Fitting a helical minibinder to a KfrA domain

How does a small, acidic protein grip a surface where greasy side chains sit among positive charges? This site, on a KfrA N-terminal DNA-binding domain-containing protein from Caballeronia, mixes leucines and methionine with arginines and lysines. A binder has to cover the hydrophobic parts without stranding the charges away from water. Every structure and outcome here comes from computation, and no affinity has been measured.

The target: MEDFDEALYHVWQANLNVLTGSPGGASRLARMMTFSPSHMKLIVAGRRAFSEEFVRGVETVTGLPAHWMDERRSAADIPPEAQRAMDEETPVAVFRGTAHPAPKRPVLRGPEPLLSQTEATRRIADQALQQAETHRRDLVFRRNRELLVQDLRRLERQLALLQLDNMTPKAEELLASDKLSEAVKADLSGRLEQIDKHKKLLQQHVEKLAALLSNADDA

The 63-residue starting binder: MSKKEKRREEKEERLEELLEEGSEILDDVEENGEPDEDDVFAMLDINEEYQEISLELEEEEAE

Folding the sequences together gives this model.
């Protein structure tokens, strides 16, 4: 279990969103780091993984104190120098490590030699997000609203199937008992963790698709 | 119907079967008040097969 590393990654993600919260902030940060703006946008949206080297690079180009990103921050916590650098797209220092966000993933959990259940879940979720973004663009063209509704219905059925809330108390009882071998308990625990991650990703995508449909109805 | 379309239709039919099987397990849990060990593992199996078939269908559409 890598709960500590996962928690730190979520802190980094949240702080990155704070730093890039102004309109165009992700694009400016990308150019400050000599990155592709589209890949930075995907990183900010949580659709592309990033490394600790990338996080240190963010601190370097903005002039944030080393490891500033390692604690949860708000917009009020941003030092004036870093805010000015972000607003004026004026890097405080050159990022010499040259992060490689486009083809690379952060080493949060070790290598990715094969498609795991976590990767399968992430790919399904990522493709749903890409479809939602395509449908958002196509709302200008009106022709894909019915496809968006169908995609939302499919995701809602998947989410309903993945709701293991009725099973969780029994699963915890089984993990705590002597009834199952330690090997079976480890398998059960790992499978529950993977389903929970998939559920959270699907919930995010359902909310985004529902928002896209709401905006289309207001137009 | 091509072999590709037939295979895709079979996979989509299996996904609907999985949703129905999961719904039956949830109905049994509601009637019994709480799940048993078999319900837990059956629901995990259903969710995992659903995910695998969904990935297969997405990969085929990417061609």

The binder has two helices joined by a loop, and the second helix makes most of the contacts. Each step is compared with the reference, meaning the best design so far.

Consider L19F, in the first helix. Predicted affinity rises sharply. Leucine rests against the target's R157 and L161, and phenylalanine keeps the same partners, probably covering the leucine and the arginine's hydrocarbon stem more fully. The pose also shifts, bringing the binder's V29 onto the target's M167 in place of the binder's M43. This design becomes the reference.

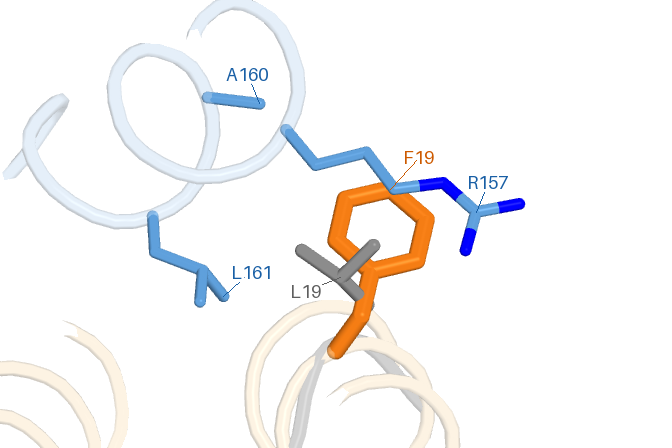
L19F beside the target's R157, A160 and L161, with the old side chain gray, the new one orange and target residues blue. The close-ups each come from a single predicted structure, whose polar contacts are dashed; a bond that most other predictions lack is treated as absent in the text.

With F19H, the binder is predicted to bind far less tightly. Histidine still reaches the target's L161 but loses R157, as does the binder's E16, which had formed a salt bridge there. A smaller, more polar ring seems a poor cover for this patch. F19 stays.

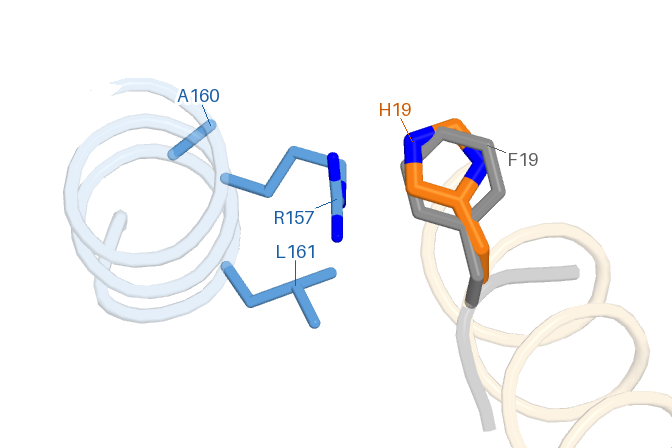
F19H with the target's R157, A160 and L161.

The E37L change, early in the second helix, reduces predicted affinity. Both side chains lie against the target's L174, so the contacts do not explain the drop. Glutamate may better suit the nearby target lysines, K170 and K179, and it is retained.

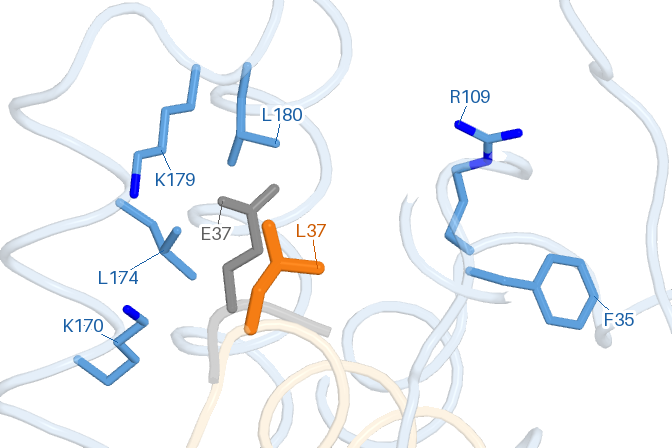
E37L among the target's K170, L174, K179 and L180.

Next is E24A+E48D+L55E, which is modelled to bind about as tightly as the reference. The shorter acid at 48 preserves the salt bridge to the target's R191. Positions 24 and 55 give up only glancing contacts with the target's R47 and I124. The binder's E16 loses its salt bridge too, at no evident net cost. The reference stands.

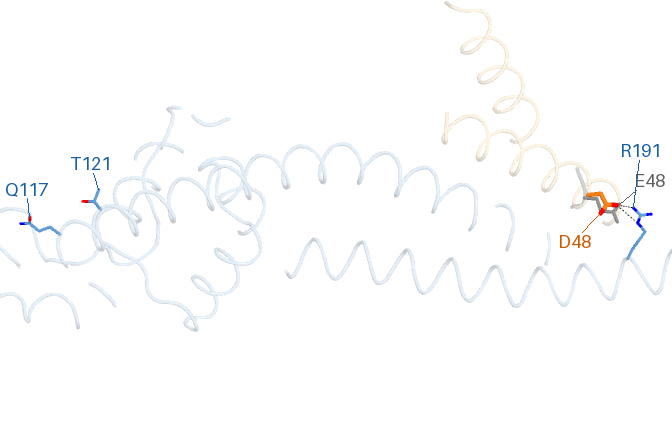
E48D with the target's Q117, T121 and R191.

For E21N, the calculation suggests unchanged binding. This first-helix glutamate only grazes the target's R48, and asparagine finds no lasting partner, so there is probably little to lose. The change is set aside.

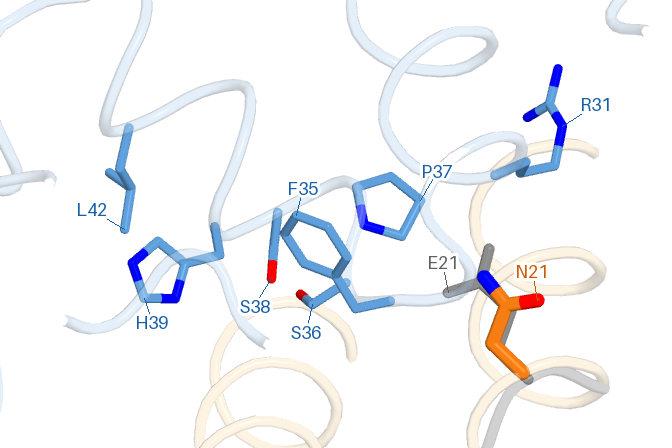
E21N near the target's F35, S38, H39 and L42.

Carrying R14M+E24M+E61Y, the binder is predicted to be much like the reference in affinity. M14 gives up a faint touch on the target's H100, while M24 settles against the target's R47. Near the binder's end, Y61 forfeits a salt bridge to the target's R154 but also removes a negative charge close to the target's D151. Gains and losses may cancel, and none of these changes is kept.

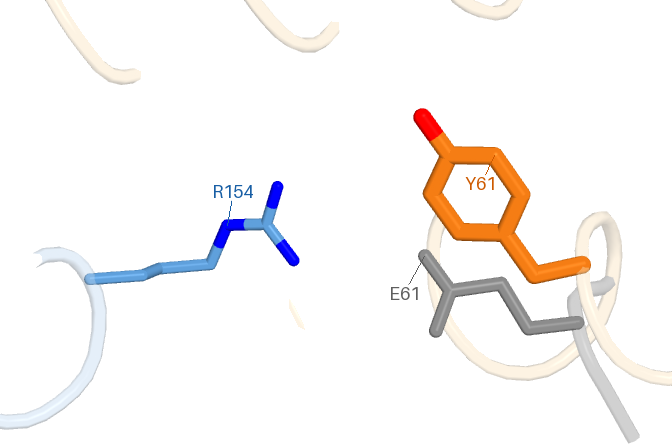
E61Y beside the target's R154.

Consider A42Q+E48S+E59R. Predicted affinity falls. Serine at 48 cannot form the salt bridge to the target's R191, and neither Q42 nor R59 engages the target steadily. The missing charge pair is a plausible cause, but the changes come together, and the shifted pose also takes the binder's V29 off the target's M167. The reference is unchanged.

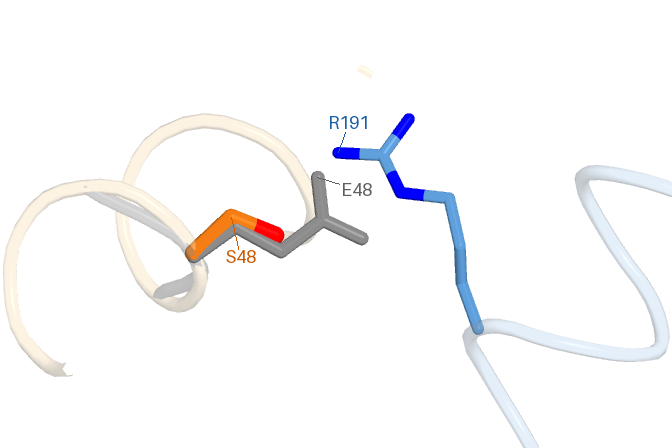
E48S beside the target's R191.

With E30N+F41W+A62R, the modelled binder holds on about as tightly. N30 adds a hydrogen bond to the target's N166, and the larger ring at 41 spreads from the target's L188 onto V184 and R191. R62 loses alanine's light contact with the target's Q131. The added contacts bring no net benefit, so the set is dropped.

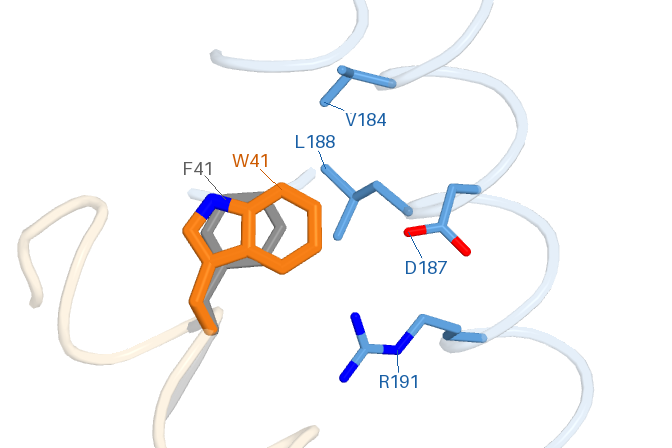
F41W with the target's V184, D187, L188 and R191.

The Q51D change, in the second helix, lowers predicted affinity. Glutamine lies against the target's H198 and hydrogen-bonds to it. Aspartate leaves that ring for a salt bridge with the target's R48 and a hydrogen bond to its Q158, while the binder's V29 slips off the target's M167. The new polar pairs apparently do not repay the lost packing, and Q51 stays.

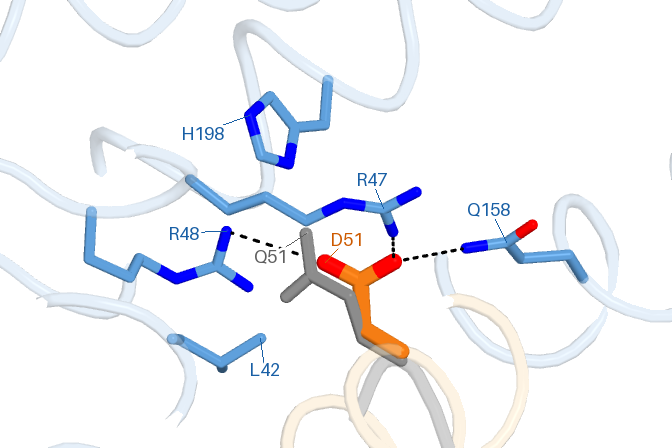
Q51D with the target's R48, Q158 and H198.

The next step, E12D+E31G+A42G, gives a binder computed to be about as tight as the reference. The old residues at 12 and 42 merely brush the target's R154 and S38, position 31 has no regular partner, and none of the replacements finds one. Glycine often destabilizes helices, but no penalty shows here. Nothing is carried forward.

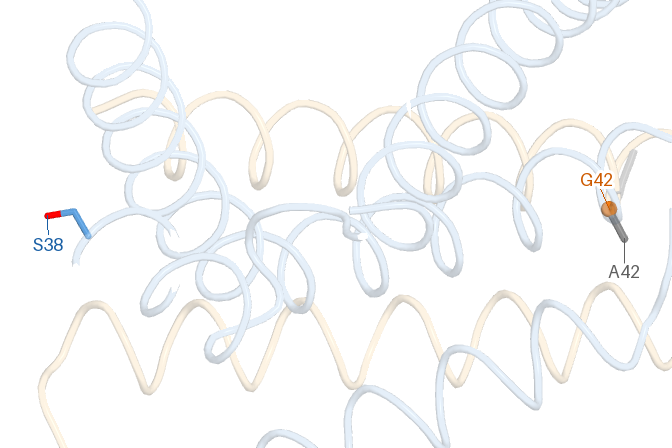
A42G near the target's S38.

For E12K, the prediction again suggests unchanged binding. The charge reverses, and the slight contact with the target's R154 disappears. Since aspartate was also tolerated in the previous combination, charge seems to matter little here. The reference keeps E12.

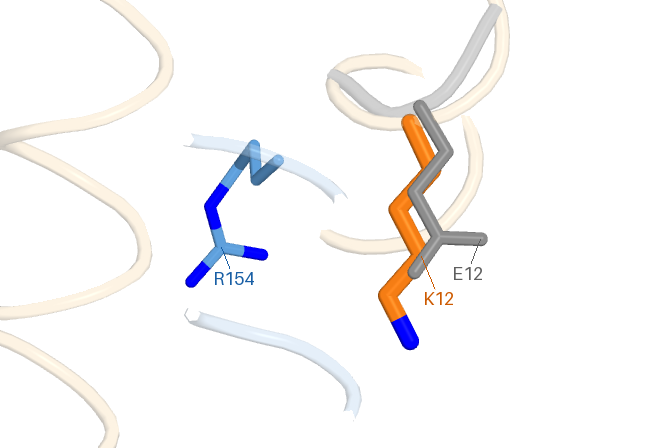
E12K near the target's R154.

Carrying F19I, the binder is predicted to be far weaker than the reference. Isoleucine holds the target's R157 but loses L161, the reverse of histidine, and contacts rearrange elsewhere. Leucine reached both yet also trailed phenylalanine, so the position seems to need a broad, nonpolar face as well as reach. F19 remains.

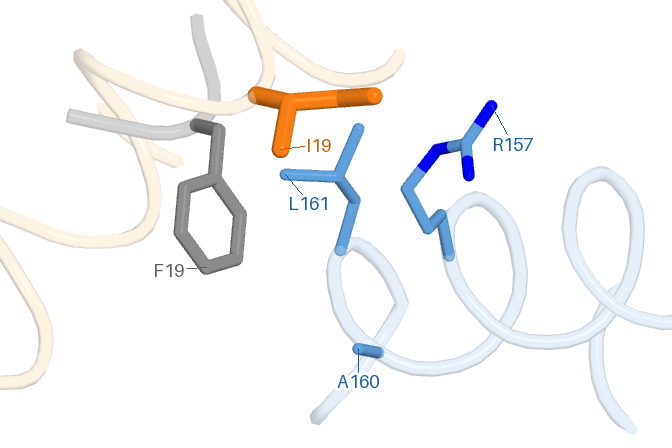
F19I with the target's R157, A160 and L161.

Consider L26K+P35A+Q51K. Predicted affinity rises. In the first helix, L26 only skims the target from A160 to M167, whereas K26 hydrogen-bonds to the backbone of the target's A160 and Q163. Backbone carbonyls are natural partners for a lysine's amino group. In the loop, alanine keeps proline's contact with the target's M167, and K51 stays against the target's H198 without glutamine's hydrogen bond. The binder's M43 returns to that methionine as its D39 and V40 leave, and its N47 regains a hydrogen bond to the target's L162 backbone. No single change can take the credit, and together they form the new reference.

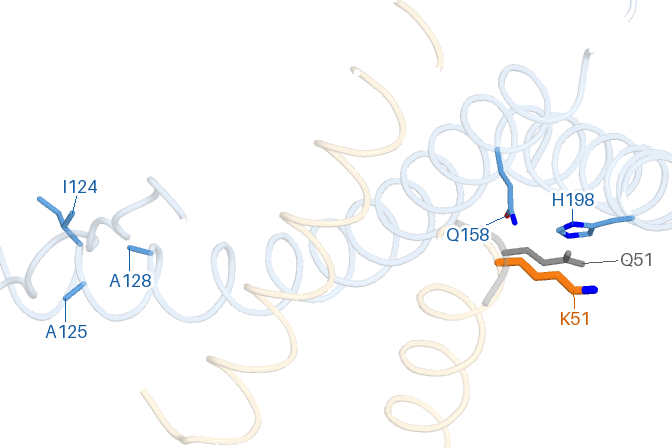
Q51K with the target's I124, Q158 and H198.

With R14N, the binder is predicted to bind far less tightly, though the complex is too uncertain to read contacts from. R14 has no steady partner in the reference, and methionine was tolerated there in an earlier combination, so the result is unexplained. Asparagine's low helix propensity is one possibility. R14 stays.

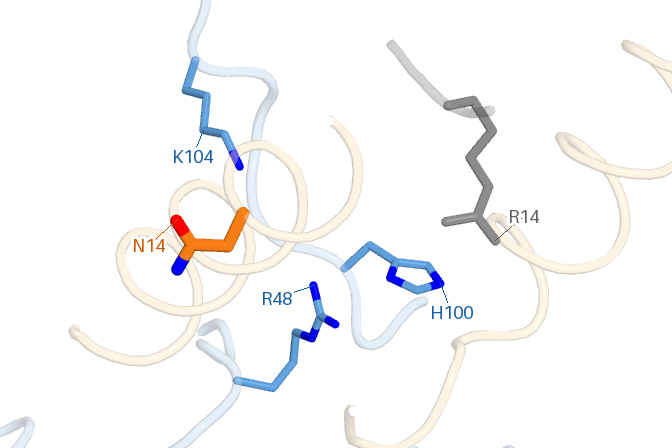
R14N laid onto the reference pose, near the target's R48, H100 and K104.

The S23T change is neutral for predicted affinity. Both small first-helix side chains only just reach the target's L161, so the extra methyl group seems to add little, although the binder's D39 regains the target's M167. Serine is kept.

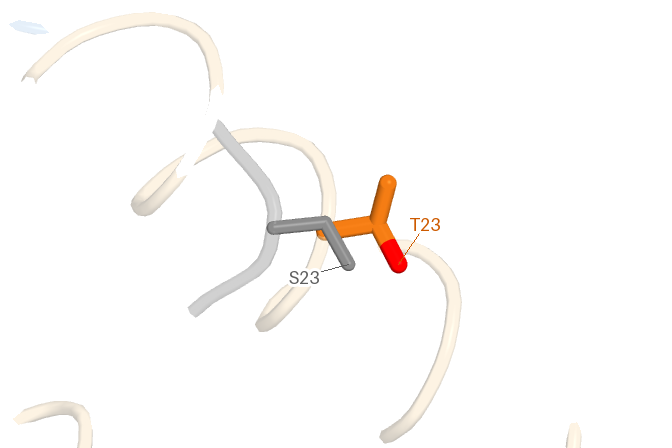
S23T, with no target residue close enough to be drawn.

Next comes K26A+D28Y+S54P, modelled as a far looser binder than the reference. Alanine loses lysine's hydrogen bonds to the target backbone and only grazes the target's N166. Y28, like the aspartate before it, finds no partner. P54 trades a light touch on the target's Q158 for packing on its I124, but proline tends to disrupt helices. Either the lost bonds or the proline could be responsible, and the set is discarded.

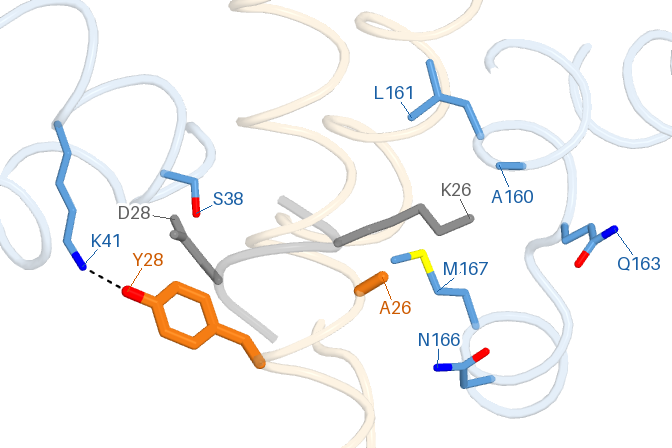
K26A and D28Y, with target residues including A160, Q163 and N166.

For L55E alone, the calculation suggests unchanged binding. Neither side chain has a lasting contact in these poses, which may be why a hydrophobic residue and an acid serve equally well. The binder's I46 leaves the target's L161 without apparent cost. The reference stands.

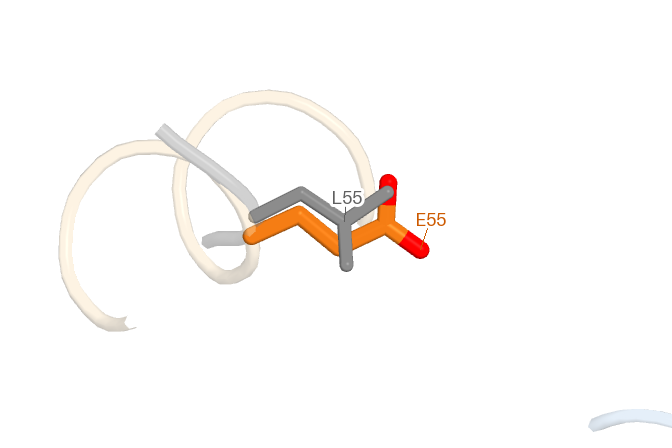
L55E, with no target residue near enough to be shown.

Carrying E48D alone, the binder is expected to be about as strong as the reference. The salt bridge to the target's R191 survives, though the binder's L44 and N47 lose contacts with the target's L192 and L162 backbone, respectively. Either acid length seems to do, and E48 stays.

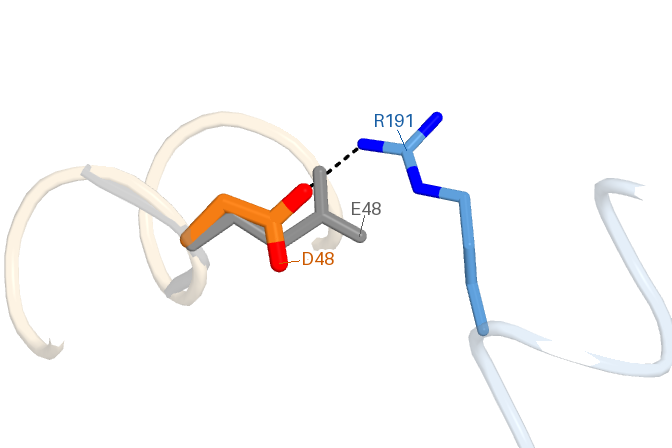
E48D beside the target's R191.

The best design overall is L19F+L26K+P35A+Q51K, with a confidently modelled interface and far better predicted binding than the start.

Its sequence: MSKKEKRREEKEERLEELFEEGSEIKDDVEENGEADEDDVFAMLDINEEYKEISLELEEEEAE

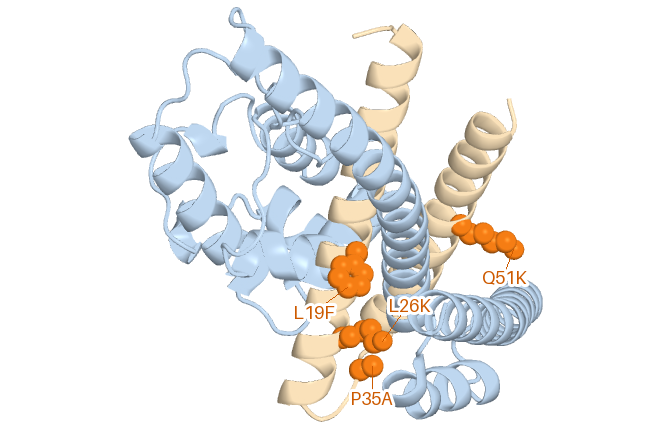
The final complex, with the target pale blue, the binder pale orange and the side chains that differ from the start as orange spheres.

The predictions favor, most clearly, phenylalanine at binder position 19, spanning the target's R157 and L161. They also favor K26, A35 and K51 as a group, with one lysine reaching the target backbone and the other lying on the target's H198. Glutamate is preferred to leucine at 37, and either acid at 48 can pair with the target's R191, which the binder's D45 also engages.

The rest of the modelled interface rests largely on the second helix. The binder's V40, F41, M43, L44, I46 and Y50 cover a leucine-rich target surface, and its N47 bonds to the target backbone, although most of these positions were never varied. Binder positions 12, 21, 23 and 55 look tolerant. The predictions argue against histidine, isoleucine or a return to leucine at 19, against aspartate at 51 and, less certainly, against asparagine at 14. Removing the acid at 48, stripping the lysine from 26 and putting proline at 54 are also suspect, though each was tried only alongside other changes.